The target is the ribonuclease P protein component of Prochlorococcus marinus.

Target sequence: MVLPKHMRLKGHRCFDFIYKEGSRFYSSSMVLRVTDANKKPQVKGKQSKTRHSIKCAISISNKVSKKSVTRNKLRRLFHHHLSLRLSNMACDNEIWAFISLKPSCMKNPDSTLLKECDKLLTKAGITK

Starting nanobody, numbered sequentially along the chain: EVQLVESGGGLVQAGGSLRLSCVASGINFPSAEMAWYRQPPGNERDWVATIYYTQPYYADSVKGRFTVSRDNAKNTLYLQMNSLEPEDTATYYCWDENNHIWGQGTLVTVSS

Computed backbone of the complex, before any changes:
């Protein structure tokens, strides 16, 4: 499963900005970084300010798993979950949400990882 | 070219203290997001603590007992471990979140 086009966070400068300026939320298996896109000084934007959506991405380094099959499976799992949770949300501003899986995440089953993700989304104020 | 070298591990009795160090080279250390992980014998690596600039973050199992800190002049990350318990026995690893690089680890053994 891939994220719908309107939810895809793209551009190397977006990632540089969220790494530097994003609010950080930590759990045992992942880090969620969240920022308001209105703070991004160099978004090469073509999207209208009336886009009331959340854009997402997930980072899964080879330190999580050296097997690309495993990383792609995790990516599809999280893309599906994020799409279900976030695709219909209306926001006053475009919100960027970036998840990085920690190297320690593989000890946990998929359901635990998704519960951690939901707890972080709640802490960040993205979900209720 | 990025290298992280941990030190300060050893044998300590329960209730004791140790301070671990991680000397970093080849990175812009003051802006680095640095972390400690530990690998108990026969288990996977667990996250312990992260520091970004001056803001520390801790796993629930170590809050109140462990303190992560940094000395930017020495390019060194520290982990002060107090009130050690046998379950803290592990190889402790330094992690650079930006470059995704591990150190080689330092062994901590806590005896009862």
């Amino acid at each position: 499963m891939v994220l719908p086009k309107h939810m895809r966070l793209k551009g190397h400068r977006c990632f540089d900005f969220i790494y530097k300026e994003g609010s950080r939320f930590y759990s045992s298996s992942m880090v969620l970084r969240v920022t308001d896109a209105n703070k991004k000084p160099q978004v090469k934007g073509k999207q209208s300010k009336t886009r009331h959506s959340i854009k997402c991405a997930i980072s899964i380094s080879n330190k999580v798993s050296k097997k690309s099959v495993t990383r792609n499976k995790l990516r599809r799992l999280f893309h599906h979950h994020l799409s279900l949770r976030l695709s219909n949300m209306a926001c006053d501003n475009e919100i960027w949400a970036f998840i990085s899986l920690k190297p320690s995440c593989m000890k946990n089953p998929d359901s635990t990882l998704l519960k951690e993700c939901d707890k972080l989304l709640t802490k960040a104020g993205i979900t209720k | 070219e990025v290298q992280l070298v941990e030190s300060g591990g050893g044998l300590v009795q329960a209730g004791g203290s140790l301070r671990l160090s991680c000397v970093a080279s080849g990175i812009n250390f003051p802006s680095a997001e640095m972390a400690w992980y530990r690998q108990p014998p026969g288990n996977e690596r667990d996250w312990v603590a992260t520091i970004y600039y001056t803001q520390p973050y801790y796993a629930d199992s170590v809050k109140g007992r462990f303190t992560v800190s940094r000395d930017n002049a020495k390019n060194t990350l520290y982990l002060q471990m107090n009130s050690l318990e046998p379950e803290d026995t592990a190889t402790y690893y330094c992690w650079d979140e930006n470059n995704h690089i591990w150190g080689q680890g330092t062994l901590v053994t806590v005896s009862s």

Every structure and binding effect described here is a computed prediction, and none has been measured.

## Step 1: Two tyrosines in CDR2

What happens when the nanobody takes p.Tyr52Arg and p.Tyr57Phe together? The calculation strongly disfavors the pair, and the starting design remains the current lead. Tyr52 originally hydrogen-bonds to the target's Lys20 backbone and Arg24, also packing against that arginine, while Tyr57 rests on target Tyr26. The variant has no reliable binding pose. Placing one arginine beside another may cause repulsion, but the two substitutions cannot be judged separately.

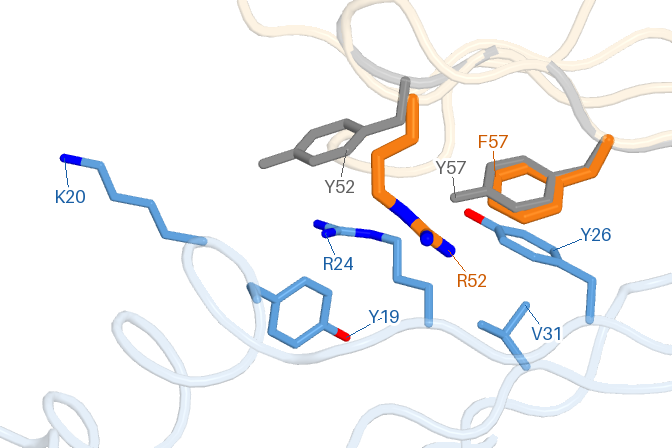
The p.Tyr52Arg and p.Tyr57Phe variant is overlaid on the earlier pose near target Lys20, Arg24 and Tyr26, with old side chains gray, new ones orange and target residues blue. Each close-up shows one of several predicted models, with close polar atoms joined by dashes; some don't hold up in repeat predictions, and the text doesn't count them.

## Step 2: Tryptophan at 33

How does p.Glu33Trp fare in CDR1? It is heavily disfavored. The binder's Glu33 forms salt bridges with target Arg24 and Arg33, and both hydrogen-bonds to and packs against target Tyr26. With tryptophan, the complex cannot be modelled confidently, plausibly because a neutral ring cannot replace those charge pairs.

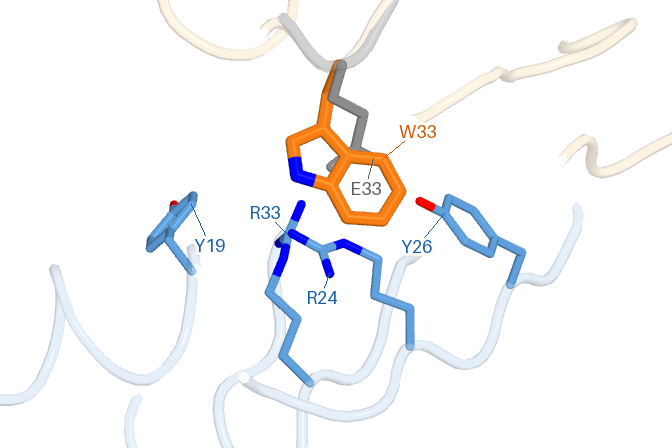
Here p.Glu33Trp is superposed on the earlier pose beside target Arg24, Tyr26 and Arg33.

## Step 3: Valine at 95

What does the calculation make of p.Trp95Val in CDR3? It disfavors the substitution by a wide margin. The binder's Trp95 lies against target Lys63 and Pro103, whereas the valine variant finds no dependable pose. Valine is hydrophobic too, but probably too short to cover both residues.

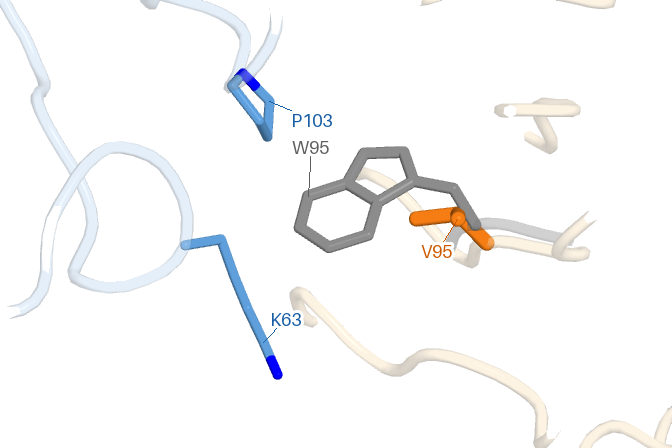
Position 95 is shown for p.Trp95Val with target Lys63 and Pro103.

## Step 4: Tryptophan at 50

And if CDR2 gains a ring through p.Thr50Trp? The result is strongly disfavored. Thr50 packs against target Tyr26, and its replacement leaves the binder's placement uncertain. Since the binder's Glu33, Trp47 and Tyr57 also gather around that tyrosine, there may be little room for so large a side chain.

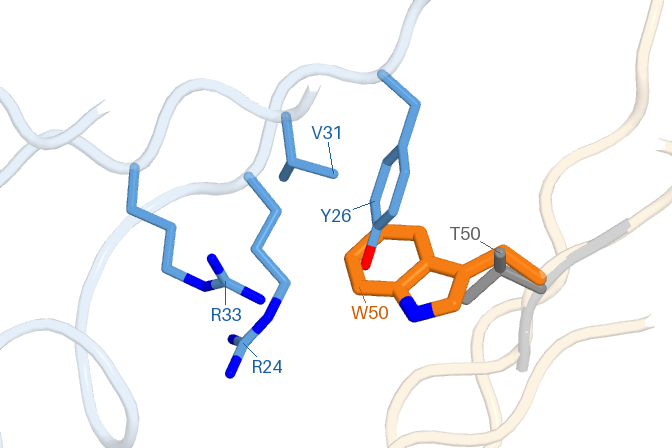
An overlay on the earlier pose places p.Thr50Trp near target Arg24, Tyr26 and Arg33.

## Step 5: Positions 52 and 99

What comes of combining p.Tyr52Trp in CDR2 with p.Asn99Arg in CDR3? The calculation favors the pair, and both enter the current lead. Trp52 keeps the packing on target Arg24 but gives up the tyrosine's hydrogen bonds to Arg24 and the Lys20 backbone. Position 99 has no persistent contact before or after. A broader ring may suit the arginine's flat, charged end, although neither substitution can claim the gain alone.

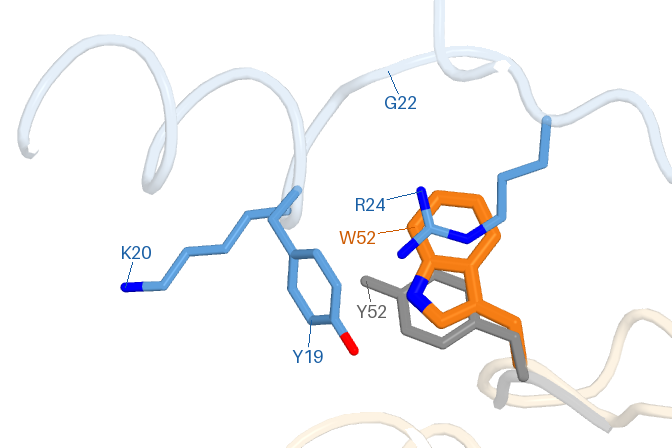
The p.Tyr52Trp substitution appears with target Tyr19, Lys20 and Arg24.

## Step 6: Asparagine at 33

Where does p.Glu33Asn leave the current lead? This variant is sharply disfavored, so the lead stands. The binder's glutamate bridges target Arg24 and Arg33 and hydrogen-bonds to Tyr26, while asparagine yields no trustworthy pose. It is shorter and uncharged, which suggests that polarity alone is insufficient.

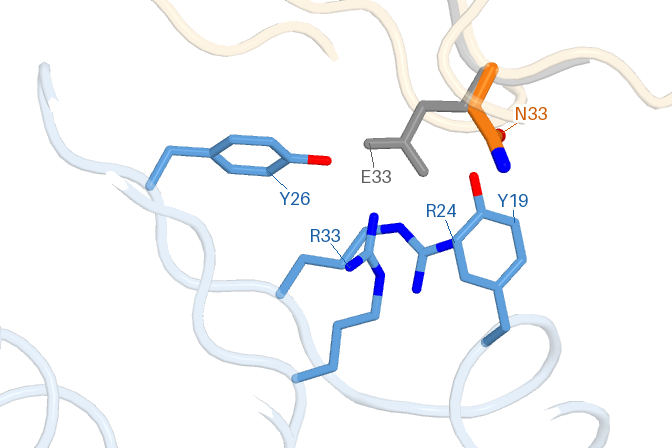
Laid onto the earlier pose, p.Glu33Asn is drawn with target Arg24, Tyr26 and Arg33.

## Step 7: Methionine at 33

How does p.Glu33Met compare? The calculation strongly disfavors it, and no convincing complex emerges. Methionine is flexible and roughly as long as glutamate, but it cannot form salt bridges to the two target arginines, so reach alone seems inadequate.

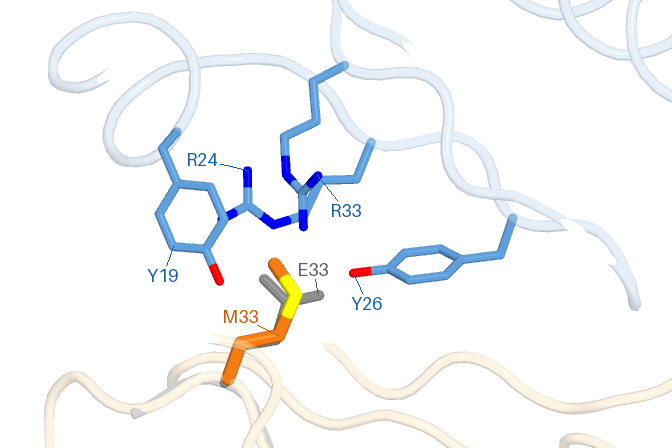
Target Arg24, Tyr26 and Arg33 accompany p.Glu33Met, superposed on the earlier pose.

## Step 8: Lysine at 97

What follows from reversing a CDR3 charge with p.Glu97Lys? The substitution is heavily disfavored. In the current lead, the binder's Glu97 has a backbone hydrogen bond with target Tyr19; with lysine, the pose is unresolved. That bond does not readily explain the result, but repulsion from nearby target Arg33 might.

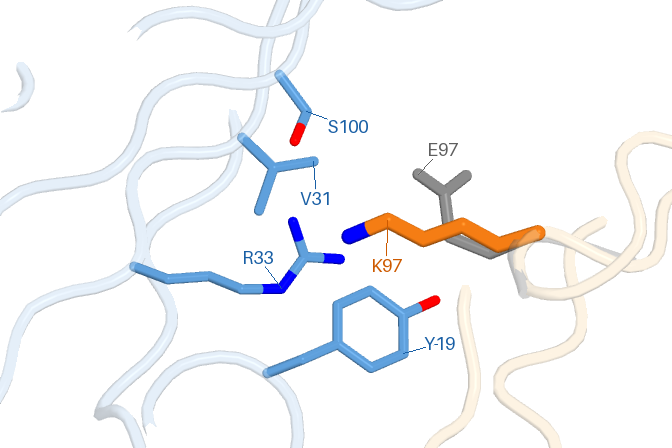
The overlay of p.Glu97Lys on the earlier pose includes target Tyr19 and Arg33.

## Step 9: Serine at 95

What is the effect of p.Trp95Ser? It is disfavored by a large margin. The tryptophan's packing on target Lys63 and Pro103 gives way to an uncertain pose. With both a small hydrophobic and a small polar replacement faring badly, the ring's broad surface is probably what counts.

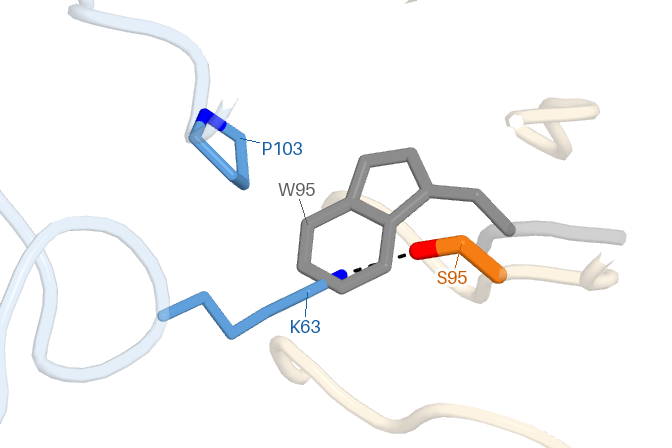
Target Lys63 and Pro103 are drawn beside p.Trp95Ser.

## Step 10: Glutamate at 52

How is an acid received in CDR2, through p.Trp52Glu? The calculation disfavors it strongly. The binder's Trp52 packs on target Arg24, and glutamate produces no reliable arrangement. An acid beside an arginine sounds attractive, but that arginine already pairs with binder Glu33, and position 52 seems to need an aromatic face.

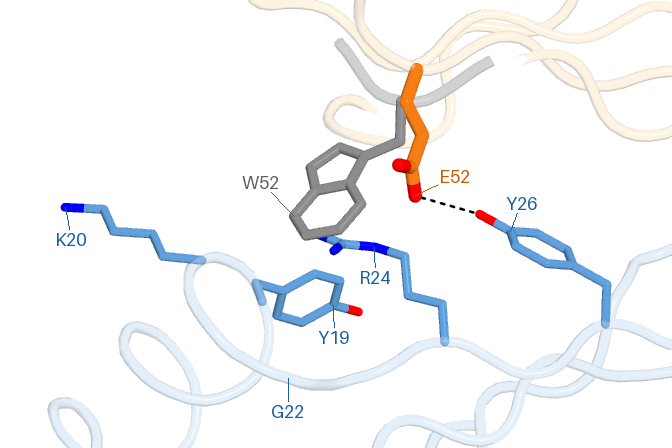
This view shows p.Trp52Glu with target Tyr19, Lys20 and Arg24.

## Step 11: Arginine at 33

What happens with p.Glu33Arg? This charge reversal is severely disfavored, and the binder cannot be placed with confidence. The acid that joins target Arg24 and Arg33 becomes a third positive group, likely turning attraction into repulsion.

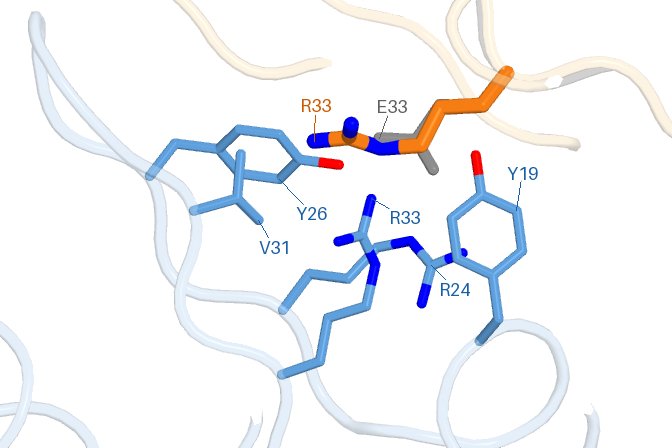
On the earlier pose, p.Glu33Arg is overlaid near target Arg24, Tyr26 and Arg33.

## Step 12: Alanine at 33

And if the side chain is trimmed by p.Glu33Ala? The calculation again strongly disfavors the variant, which lacks a credible pose. Alanine adds neither bulk nor positive charge, so simply losing the salt bridges and the hydrogen bond to target Tyr26 appears sufficient to explain the result.

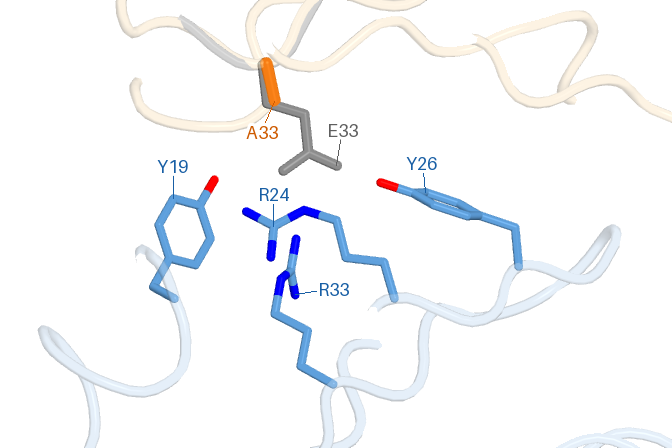
The p.Glu33Ala variant, fitted onto the earlier pose, is shown with target Arg24, Tyr26 and Arg33.

## Step 13: Positions 57 and 97

How do p.Tyr57Ser and p.Glu97Gln fare together? They are heavily disfavored. Beforehand, binder Tyr57 packs on target Tyr26 and Glu97 has its backbone hydrogen bond with target Tyr19; afterward, no pose is dependable. The loss of a ring, a negative charge or both could be responsible.

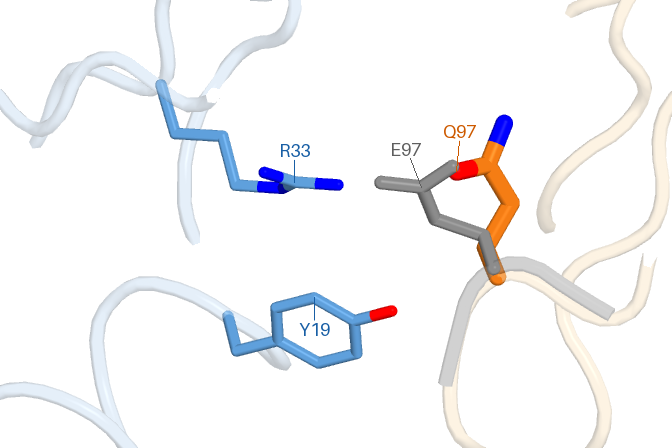
Of the two substitutions, p.Glu97Gln is shown on the earlier pose with target Tyr19 and Arg33.

## Step 14: Isoleucine at 50

What does p.Thr50Ile do? The calculation comes out strongly against it. The threonine's contact with target Tyr26 is replaced by an ill-defined pose. Isoleucine keeps the branched shape but is larger and has no hydroxyl, hinting that this site dislikes added hydrophobic bulk.

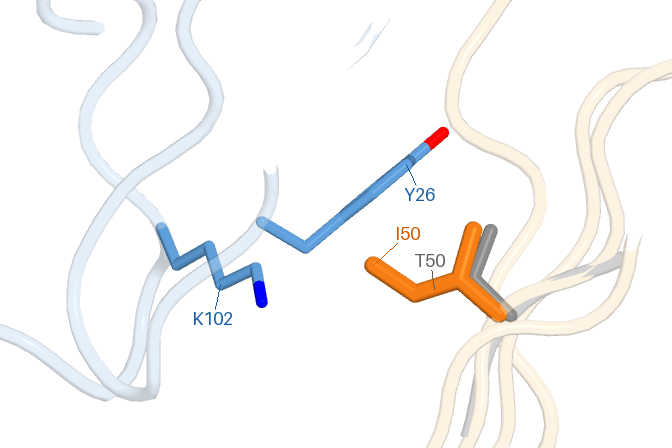
Superposed on the earlier pose, p.Thr50Ile appears with target Tyr26 and Lys102.

## Step 15: Aspartate at 97

What if the CDR3 acid is shortened by p.Glu97Asp? This substitution is favored and joins the current lead. The backbone hydrogen bond with target Tyr19 disappears, and the binder's Asp97 only grazes target Arg33. So faint a contact does not fully explain the gain, though the shorter side chain may position its charge better.

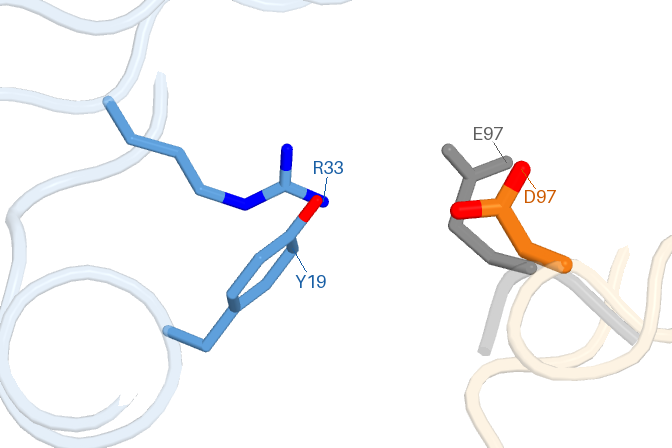
Target Tyr19 and Arg33 are shown with p.Glu97Asp.

## Step 16: Arginine at 98

Next door in CDR3, how does p.Asn98Arg fare? The calculation favors it, and the current lead takes it up. The binder's Asn98 has no lasting contact, whereas Arg98 forms a salt bridge with target Asp16 and packs against Tyr19. Arginine's length and charge probably let it engage both of these helix residues at once.

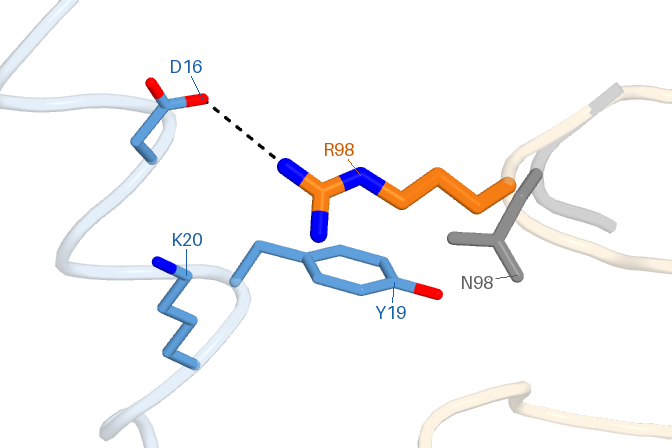
The p.Asn98Arg substitution is drawn with target Asp16, Tyr19 and Lys20.

## Step 17: Glutamate at 100

What comes of p.His100Glu in CDR3? It is neither favored nor disfavored to any real degree, so the current lead keeps His100. Packing on target Ser61 becomes a hydrogen bond, and the backbone hydrogen bond with target Lys63 persists. Elsewhere, binder Trp52 loses its packing on target Tyr19, so gains and losses may cancel.

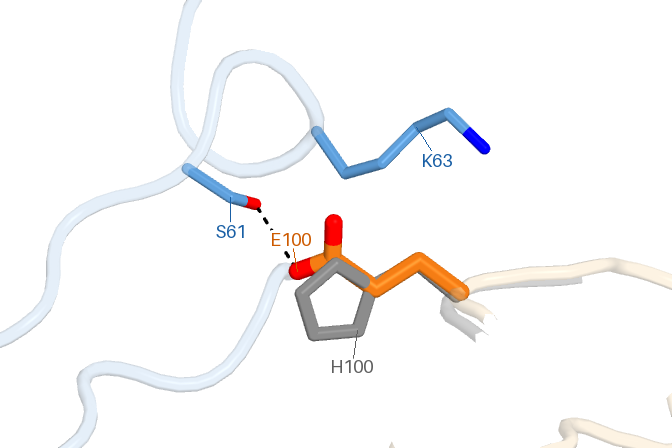
Here p.His100Glu appears beside target Ser61 and Lys63.

## Step 18: Asparagine at 50

How does the calculation treat p.Thr50Asn? It favors the substitution, which is carried into the current lead. Binder Asn50 packs on target Tyr26 just as threonine does, so the contacts leave the gain unexplained. Given the results with tryptophan and isoleucine, a compact polar side chain seems to fit here.

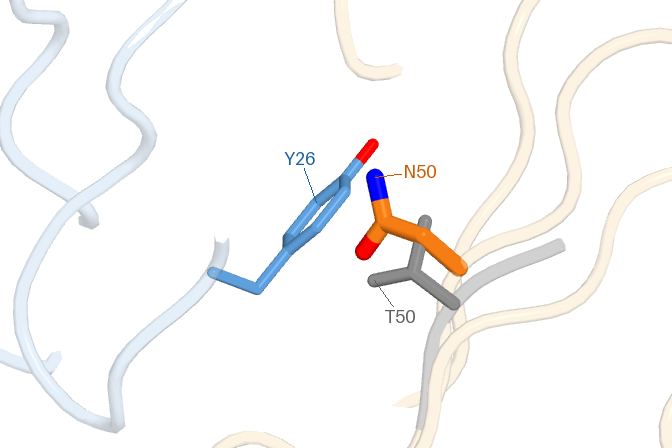
Target Tyr26 is drawn next to p.Thr50Asn.

## Step 19: Glutamine at 33

What happens when p.Glu33Gln turns the acid into an amide? It is strongly disfavored, and the lead is unchanged. Binder Glu33 packs on target Arg24, bridges it and Arg33, and hydrogen-bonds to Tyr26; glutamine gives no secure pose. Their shapes are nearly identical, making this the clearest sign that the charge itself matters.

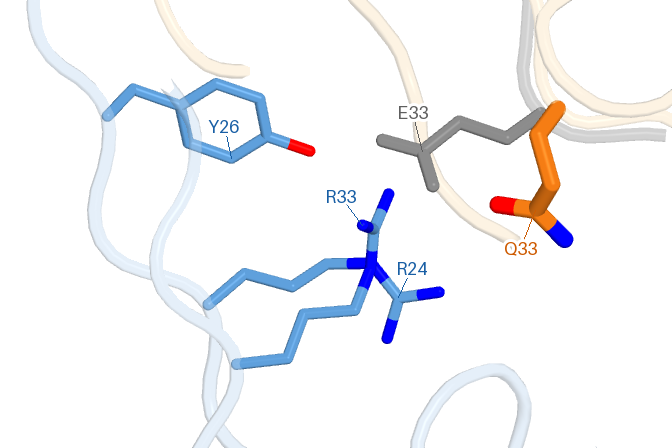
An overlay on the earlier pose shows p.Glu33Gln with target Arg24, Tyr26 and Arg33.

## What the predictions favor

The best design overall comes from step 18 and carries p.Thr50Asn, p.Tyr52Trp, p.Glu97Asp, p.Asn98Arg and p.Asn99Arg. The calculation greatly favors it over the starting nanobody and models its interface confidently.

Final sequence: EVQLVESGGGLVQAGGSLRLSCVASGINFPSAEMAWYRQPPGNERDWVANIWYTQPYYADSVKGRFTVSRDNAKNTLYLQMNSLEPEDTATYYCWDDRRHIWGQGTLVTVSS

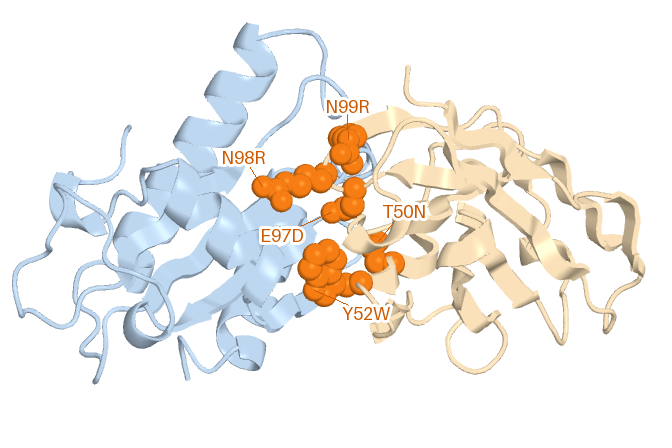
The whole final complex shows the target in pale blue, the binder in pale orange and the substituted side chains as orange spheres.

The predictions favor charges matched to their local partners. The binder needs glutamate at 33 for target Arg24 and Arg33. It does best with aspartate at 97, which also forms a salt bridge with target Arg33 in the final model, and arginine at 98 for target Asp16 and Tyr19.

They also favor broad rings, with binder Trp52 against target Tyr19, Lys20 and Arg24, and binder Trp95 against target Lys63 and Pro103. Around target Tyr26, compact polar Asn50 is preferred, alongside the binder's Trp47 and Tyr57, though Tyr57 is never varied alone. Position 100 accepts histidine or glutamate, and Arg99 has no established role.

The framework contacts are untested: Trp47 also meets target Ser27 and Lys102, Tyr37 and Trp102 rest on target Pro103, and Glu44 and Asp46 engage target Lys107. In the binder, the predictions argue against neutral or positive residues at 33, hydrophobic bulk at 50, glutamate at 52, small side chains at 95 and lysine at 97.